# An antibody Fv against an alphaproteobacterial head-tail joining protein

The Fv covers a patch of short β-strands, connecting loops and a little helix on a head-tail joining protein from Alphaproteobacteria. This surface mixes aliphatic side chains with polar and acidic ones.

Target sequence: MSAFSRAVDAAFRNVDIASDAIYQVGGAGLQTNVRVILSSPDRVAQFSSGRFVVDSVGLEVRVADAPELAVDDMFIIGTDTYVVIGAPERDSQRLVWSAEVKLAV

Starting Fv: VH: EVQLQQSGPELVKPGASVKISCKASGYTFTDPNMNWVKQSHGKSLEWIGDINPLFGKTSYNQKFKARATLTVDKSSSTAYMELRSLTSEDSAVYYCVKPLQIGYQQAGLDVWGTGTTVTVSS VL: DIVMTQSPASLAVSLGQRATISCRASKSLLLRGKNYLHWYQQKPGQPPKLLIYLASKLESGVPVRFSGSGSGTDFTLNIHPVEEEDVATYYCQHSVEYPQTFGSGTKLEIK

Numbering is sequential along each chain, and binder residues are marked VH or VL. Every structure and every verdict on binding here comes from computation, not from experiment.

In the starting model, CDR-H2 lies over target Asp20, Ile22 and Asn33, while CDR-H3 reaches Thr32 and Asp65. CDR-L1 meets target Val25, Glu68 and Asp73, and CDR-L3 covers Leu30 and Gln31. Each step is compared with the parent sequence, the best design up to that point, and its mutations carry forward only where stated.

## The light-chain loops and the CDR-H2 edge

Step 1, VL Q100W, is strongly disfavored by the calculation. In the parent, this CDR-L3 glutamine rests against target Leu30. The mutant cannot be placed reliably on the target, so its contacts are unknown, but an indole may be too large for the space.

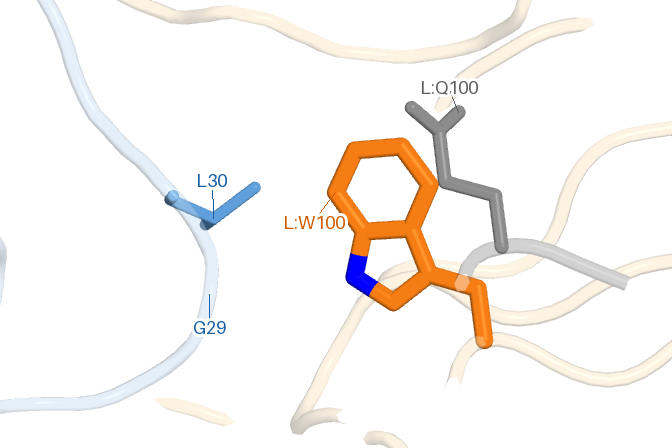
VL Q100W beside target Gly29 and Leu30, with the old side chain in gray, the new one in orange and target residues in blue. Here and below, any dashes link polar atoms that lie close in one sampled model; the discussion ignores those that don't recur across predictions.

Step 2 combines VH N33K, VH S59V and VL R32H, and the calculation heavily disfavors it. Both VH positions originally just graze target Gln31. VL Arg32 does much more, lying against target Val25, hydrogen bonding to the Glu68 backbone and forming a salt bridge with Asp73. A shorter, mostly neutral histidine is unlikely to do the same, although without a dependable model or single mutants the cause stays open.

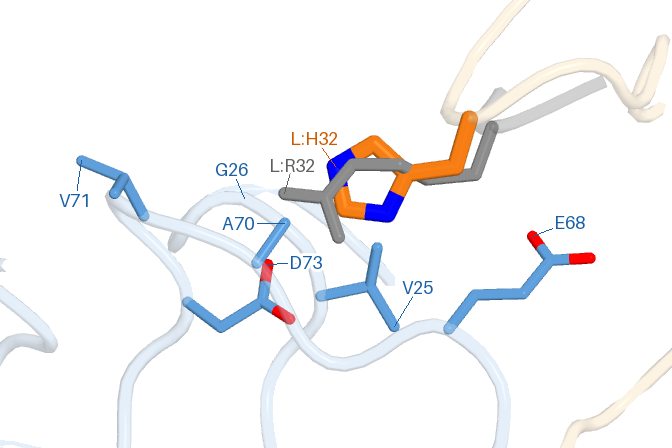
VL R32H with target Val25, Glu68 and Asp73.

Step 3, made of VH K57I, VH Q106H and VL L31Y, is disfavored. VH Ile57 keeps the lysine's contact with target Ile22 but loses Gln31. VH His106 touches target Leu30, giving up the glutamine's Thr32 contact and its hydrogen bond to the Gln31 backbone. VL Tyr31 stays on target Val25, as the leucine does. Any of these mutations could contribute to the decline.

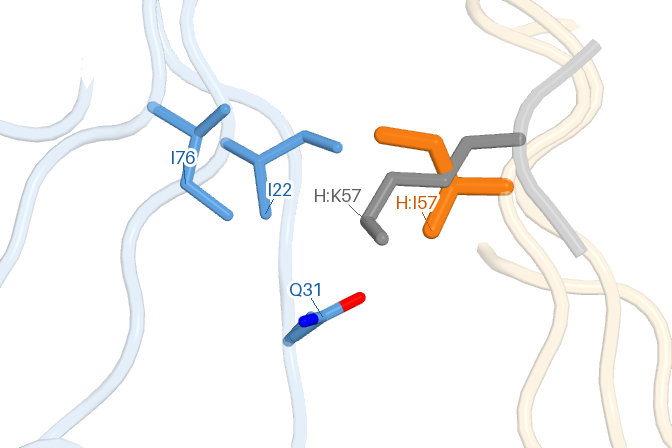
VH K57I with target Ile22, Gln31 and Ile76.

In step 4, VH K57Y, VL L31F and VL V96L together are strongly disfavored. In the parent, VH Lys57 meets target Ile22 and Gln31, VL Leu31 meets Val25, and VL Val96 skims the loop from Ala28 to Leu30. Larger light-chain residues might crowd that loop, but no trustworthy complex emerges to show it.

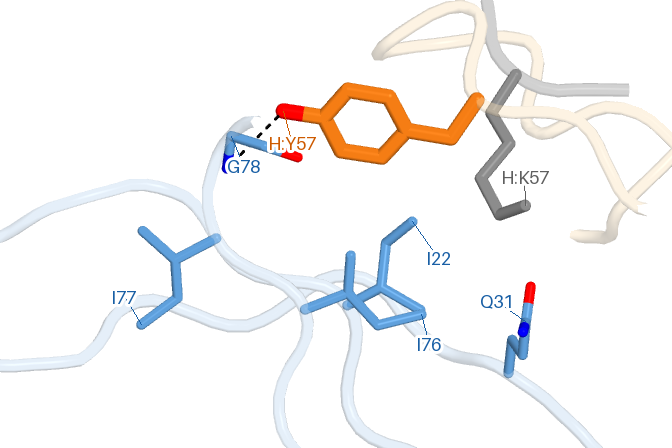
VH K57Y with target Ile22, Gln31, Ile76 and Gly78.

## CDR-H3 and its neighbors

Step 5 brings VH Y104W, VH Q105L and VL S95Y, and is neither favored nor disfavored. VH Tyr104 lies along target Tyr23 and Asp65 to Pro67, with its backbone hydrogen bonded to Thr32. Tryptophan shifts toward Glu68 and loses that bond, while VH Leu105 gives up the glutamine's faint contact with target Val25 and Thr32. VL Tyr95 covers target Gly29 and Leu30, where serine hardly reaches, but VL Tyr98 loses its hold on Leu30 and the Gln31 backbone. Gains and losses appear to cancel.

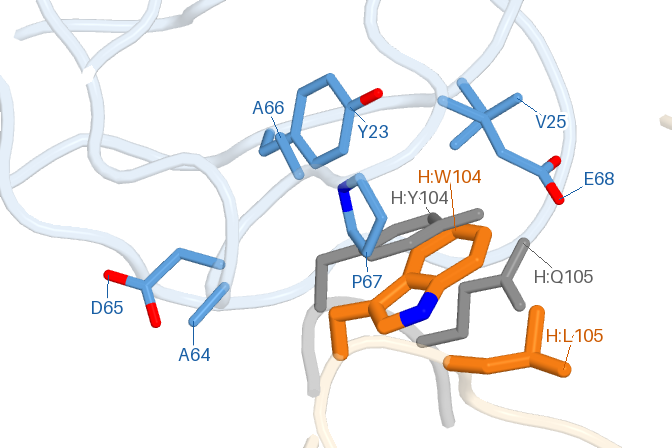
VH Y104W and Q105L with target Tyr23, Val25, Asp65, Pro67 and Glu68.

The calculation is also indifferent to step 6, VH P99L. Proline has no lasting contact with the target, and leucine only brushes Thr32. Elsewhere, VH Gln106 reaches target Leu30 and VL Lys34 pairs with Glu68, without evident benefit.

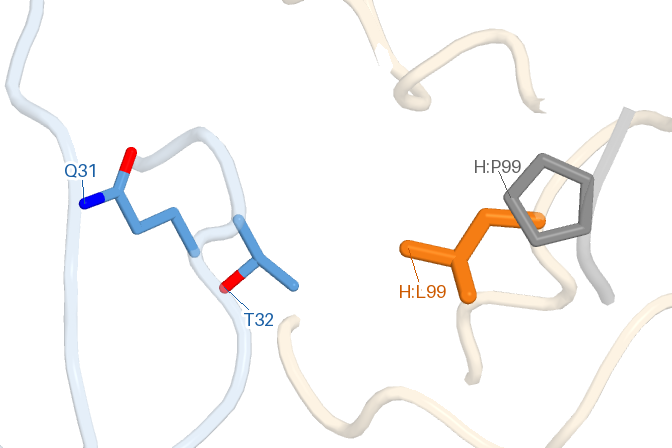
VH P99L with target Gln31 and Thr32.

Step 7, joining VH L54P, VH Q105R and VL Q100L, is sharply disfavored. In the parent, VH Leu54 leans on target Asp20, VH Gln105 is close to Val25 and Thr32, and VL Gln100 sits on Leu30. The mutant's placement is uncertain. Proline could distort CDR-H2, arginine could be hard to accommodate, or VL position 100 could need its amide.

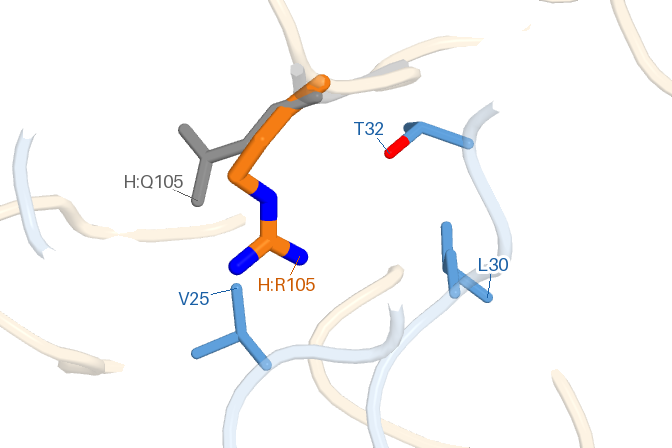
VH Q105R with target Val25, Leu30 and Thr32.

Step 8, VH Y104L, comes out about level with the parent sequence. Leucine keeps target Tyr23 and Asp65, trades Ala66 and Pro67 for Val34, and preserves the backbone hydrogen bond to Thr32. The aromatic ring therefore seems dispensable.

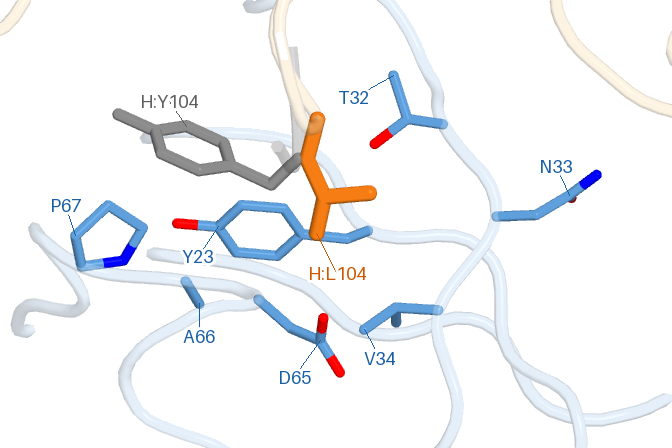
VH Y104L with target Tyr23, Thr32, Val34 and Asp65.

Step 9, VH Y104G, is favored by the calculation. The tyrosine's packing disappears, but the bond to target Thr32 survives and a backbone-to-backbone hydrogen bond forms with Asp65. Nearby, VH Gln101 takes over contact with target Thr32 from VH Gln106, and VH Gln105 settles against Leu30 and bonds to its backbone. Since tyrosine and leucine perform alike, as does the combination containing tryptophan, the likely advantage is that glycine lets the main chain approach more closely. Y104G enters the parent sequence.

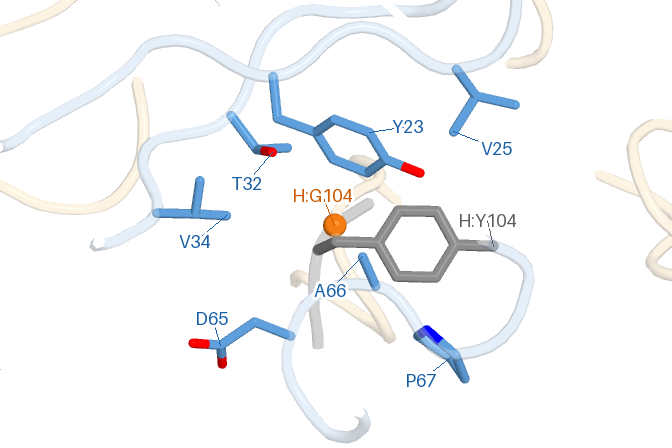
VH Y104G with target Tyr23, Thr32, Asp65 and Pro67.

## The light chain around target Val25 and Leu30

Step 10 makes VL L31Y alone, which the calculation disfavors. Tyrosine retains the leucine's contact with target Val25, adds Ala28 and hydrogen bonds to the Gly26 backbone. However, VH Gln105 leaves target Leu30 for Val25, and VH Lys57 loses Gln31. The local gain may come at the cost of the heavy chain's fit.

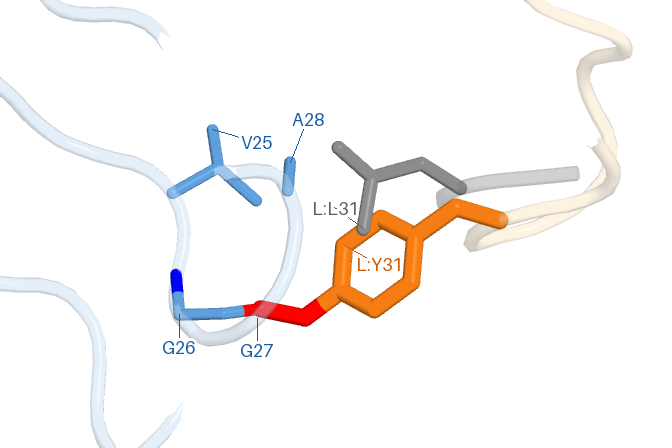
VL L31Y with target Val25, Gly26, Gly27 and Ala28.

VL Y98Q, in step 11, is strongly disfavored. The CDR-L3 tyrosine presses against target Leu30 and hydrogen bonds to the Gln31 backbone, whereas glutamine merely grazes Gly29. The bond between VH Gly104 and target Asp65 also vanishes, and new packing elsewhere does not compensate. By pairing a broad ring with a hydroxyl, tyrosine probably helps position the whole Fv.

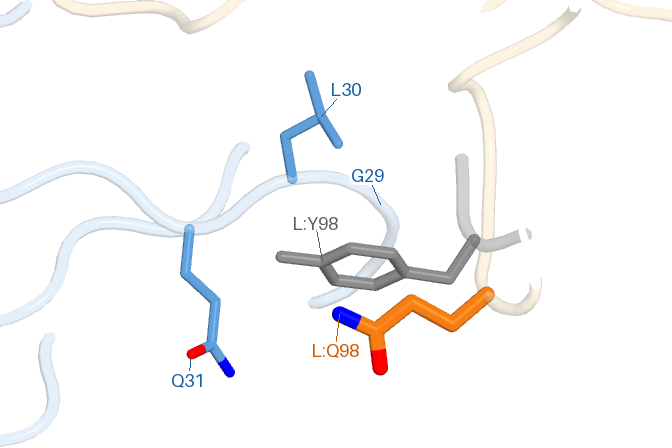
VL Y98Q with target Gly29, Leu30 and Gln31.

Step 12 combines VH L54S, VL K34H and VL Y98I, and is heavily disfavored. No reliable complex is predicted. The mutations remove the leucine beside target Asp20, the lysine now salt-bridged to Glu68, and the tyrosine on Leu30 and Gln31. Step 11 makes the tyrosine a plausible cause, though it is not isolated here.

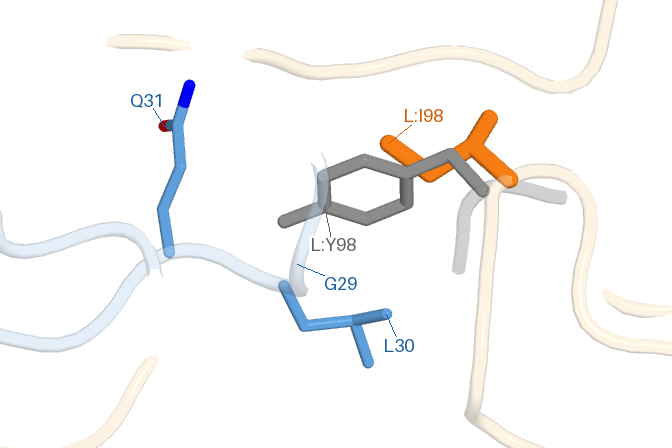
VL Y98I, overlaid on the parent's pose, with target Gly29, Leu30 and Gln31.

## The heavy chain around target Ile22 and Gln31 to Asn33

The calculation disfavors step 13, comprising VH K57F, VH S59G and VL K34R. VH Phe57 keeps target Ile22 but loses Gln31, and VH Gly59 drops the serine's slight contact with that glutamine. VL Arg34 preserves the salt bridge to target Glu68. Farther away, VH Gly104 loses its bond to target Asp65, which may matter but cannot be traced to one mutation.

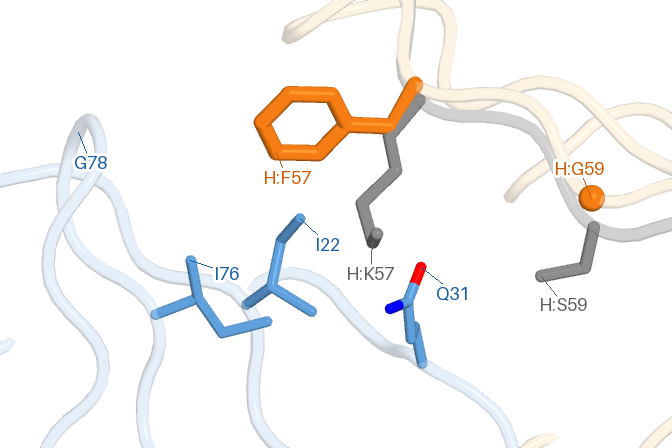
VH K57F and S59G with target Ile22, Gln31, Ile76 and Gly78.

Step 14, VH N52R, is disfavored. Asparagine hydrogen bonds to target Asn33, while arginine spreads across Ile22 and Gln31 to Asn33 and bonds to the Gln31 backbone instead. VH Phe55, Lys57 and Gln101 lose their respective contacts with target Ile22, Gln31 and Thr32. The long side chain seems to displace neighbors from surface they already cover.

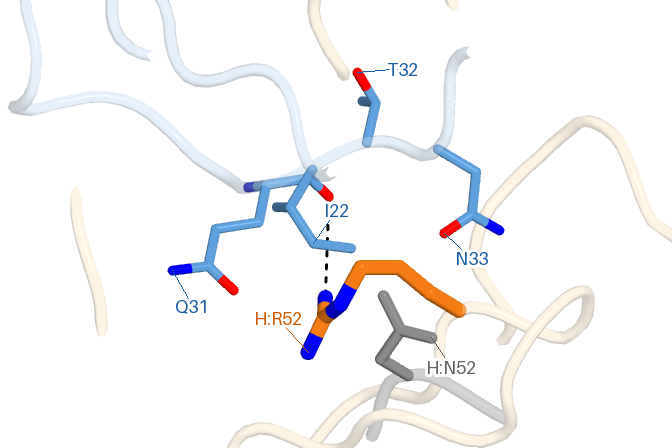
VH N52R with target Ile22, Gln31, Thr32 and Asn33.

In step 15, VH Q101P, G104Y and Q106Y are together strongly disfavored. The parent residues supply packing against target Leu30 and Thr32 and hydrogen bonds to Gln31, Thr32 and Asp65. The mutant has no dependable placement. Undoing step 9 probably contributes, and a proline and another ring may further reshape CDR-H3.

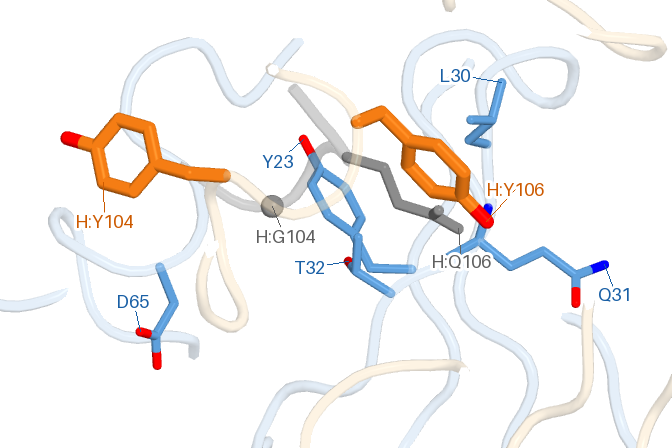
VH G104Y and Q106Y, overlaid on the parent's pose, with target Tyr23, Leu30, Gln31, Thr32 and Asp65.

Step 16, VH Q106P, is favored. Glutamine touches target Leu30 and hydrogen bonds to the Gln31 backbone. Proline gives up that bond but fits against Leu30, Gln31 and Thr32. VH Asn52 gains a hydrogen bond to target Gln31, while VH Gln101 loses Thr32. The compact ring may both suit this surface and stiffen the loop, which the bulkier histidine and tyrosine of earlier combinations would not be expected to do. Q106P carries forward.

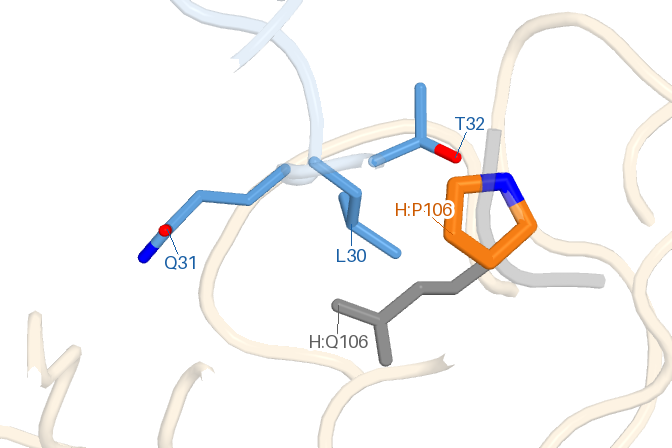
VH Q106P with target Leu30, Gln31 and Thr32.

Step 17 combines VH P32V, K57Y and P99L, and the calculation favors it, so all three are kept. VH Tyr57 retains the lysine's current contacts with target Ile22 and Ile76, releases Gln31 and hydrogen bonds to the Gly78 backbone. Where the prolines make no steady contact, VH Val32 brushes target Asn33 and VH Leu99 brushes Gln31 and Thr32. VH Phe55 extends onto target Ile77 and Gly78, and the VH Asp31 backbone bonds to target Asn33, although the bond from VH Asn52 to Gln31 is among the contacts lost.

The tyrosine hydroxyl, absent from isoleucine and phenylalanine, is an appealing explanation. Yet K57Y is also part of the strongly disfavored step 4, and removing prolines may let the loops resettle, so the credit belongs to the combination.

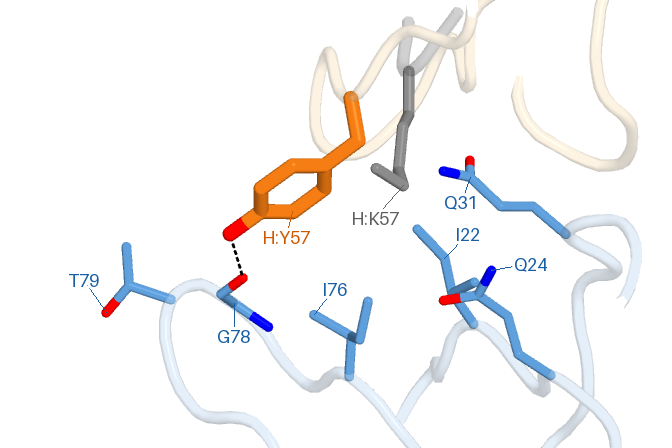
VH K57Y with target Ile22, Gln31, Ile76 and Gly78.

## The whole interface

The best design carries VH P32V, K57Y, P99L, Y104G and Q106P with an unchanged VL. The calculation strongly favors it over the start and models its interface with confidence.

Final Fv: VH: EVQLQQSGPELVKPGASVKISCKASGYTFTDVNMNWVKQSHGKSLEWIGDINPLFGYTSYNQKFKARATLTVDKSSSTAYMELRSLTSEDSAVYYCVKLLQIGGQPAGLDVWGTGTTVTVSS VL: DIVMTQSPASLAVSLGQRATISCRASKSLLLRGKNYLHWYQQKPGQPPKLLIYLASKLESGVPVRFSGSGSGTDFTLNIHPVEEEDVATYYCQHSVEYPQTFGSGTKLEIK

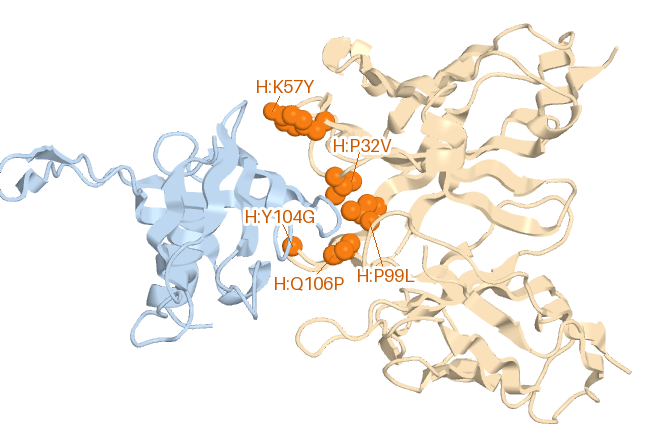
The final complex, with the target in pale blue, the Fv in pale orange and side chains that differ from the start as orange spheres.

The predictions favor a binder centered on target Leu30 to Asn33, with hydrogen bonds to exposed backbone there and on either flank. In VL, that means keeping the ring and hydroxyl of Tyr98 on target Leu30 and Gln31, with Gln100 alongside. It also suggests retaining aliphatic VL Leu31 on target Val25 and long, cationic VL Arg32 at Glu68 and Asp73, though the arginine is never changed alone.

In VH, the predictions favor a compact CDR-H3, with Gly104 bringing its backbone to target Thr32 and Asp65 and Pro106 lying against Leu30 and Thr32. CDR-H2 fares best with small, polar VH Asn52 at target Asn33 and aromatic VH Phe55 and Tyr57 over Ile22 and Ile76 to Gly78. That tyrosine is supported only in the company of VH Val32 and Leu99.

The changes to avoid are replacing VL Tyr98 and adding bulk as in VL L31Y, VL Q100W or VH N52R. On this surface, a larger side chain can touch more of the target and still weaken predicted binding, apparently by unsettling the contacts around it.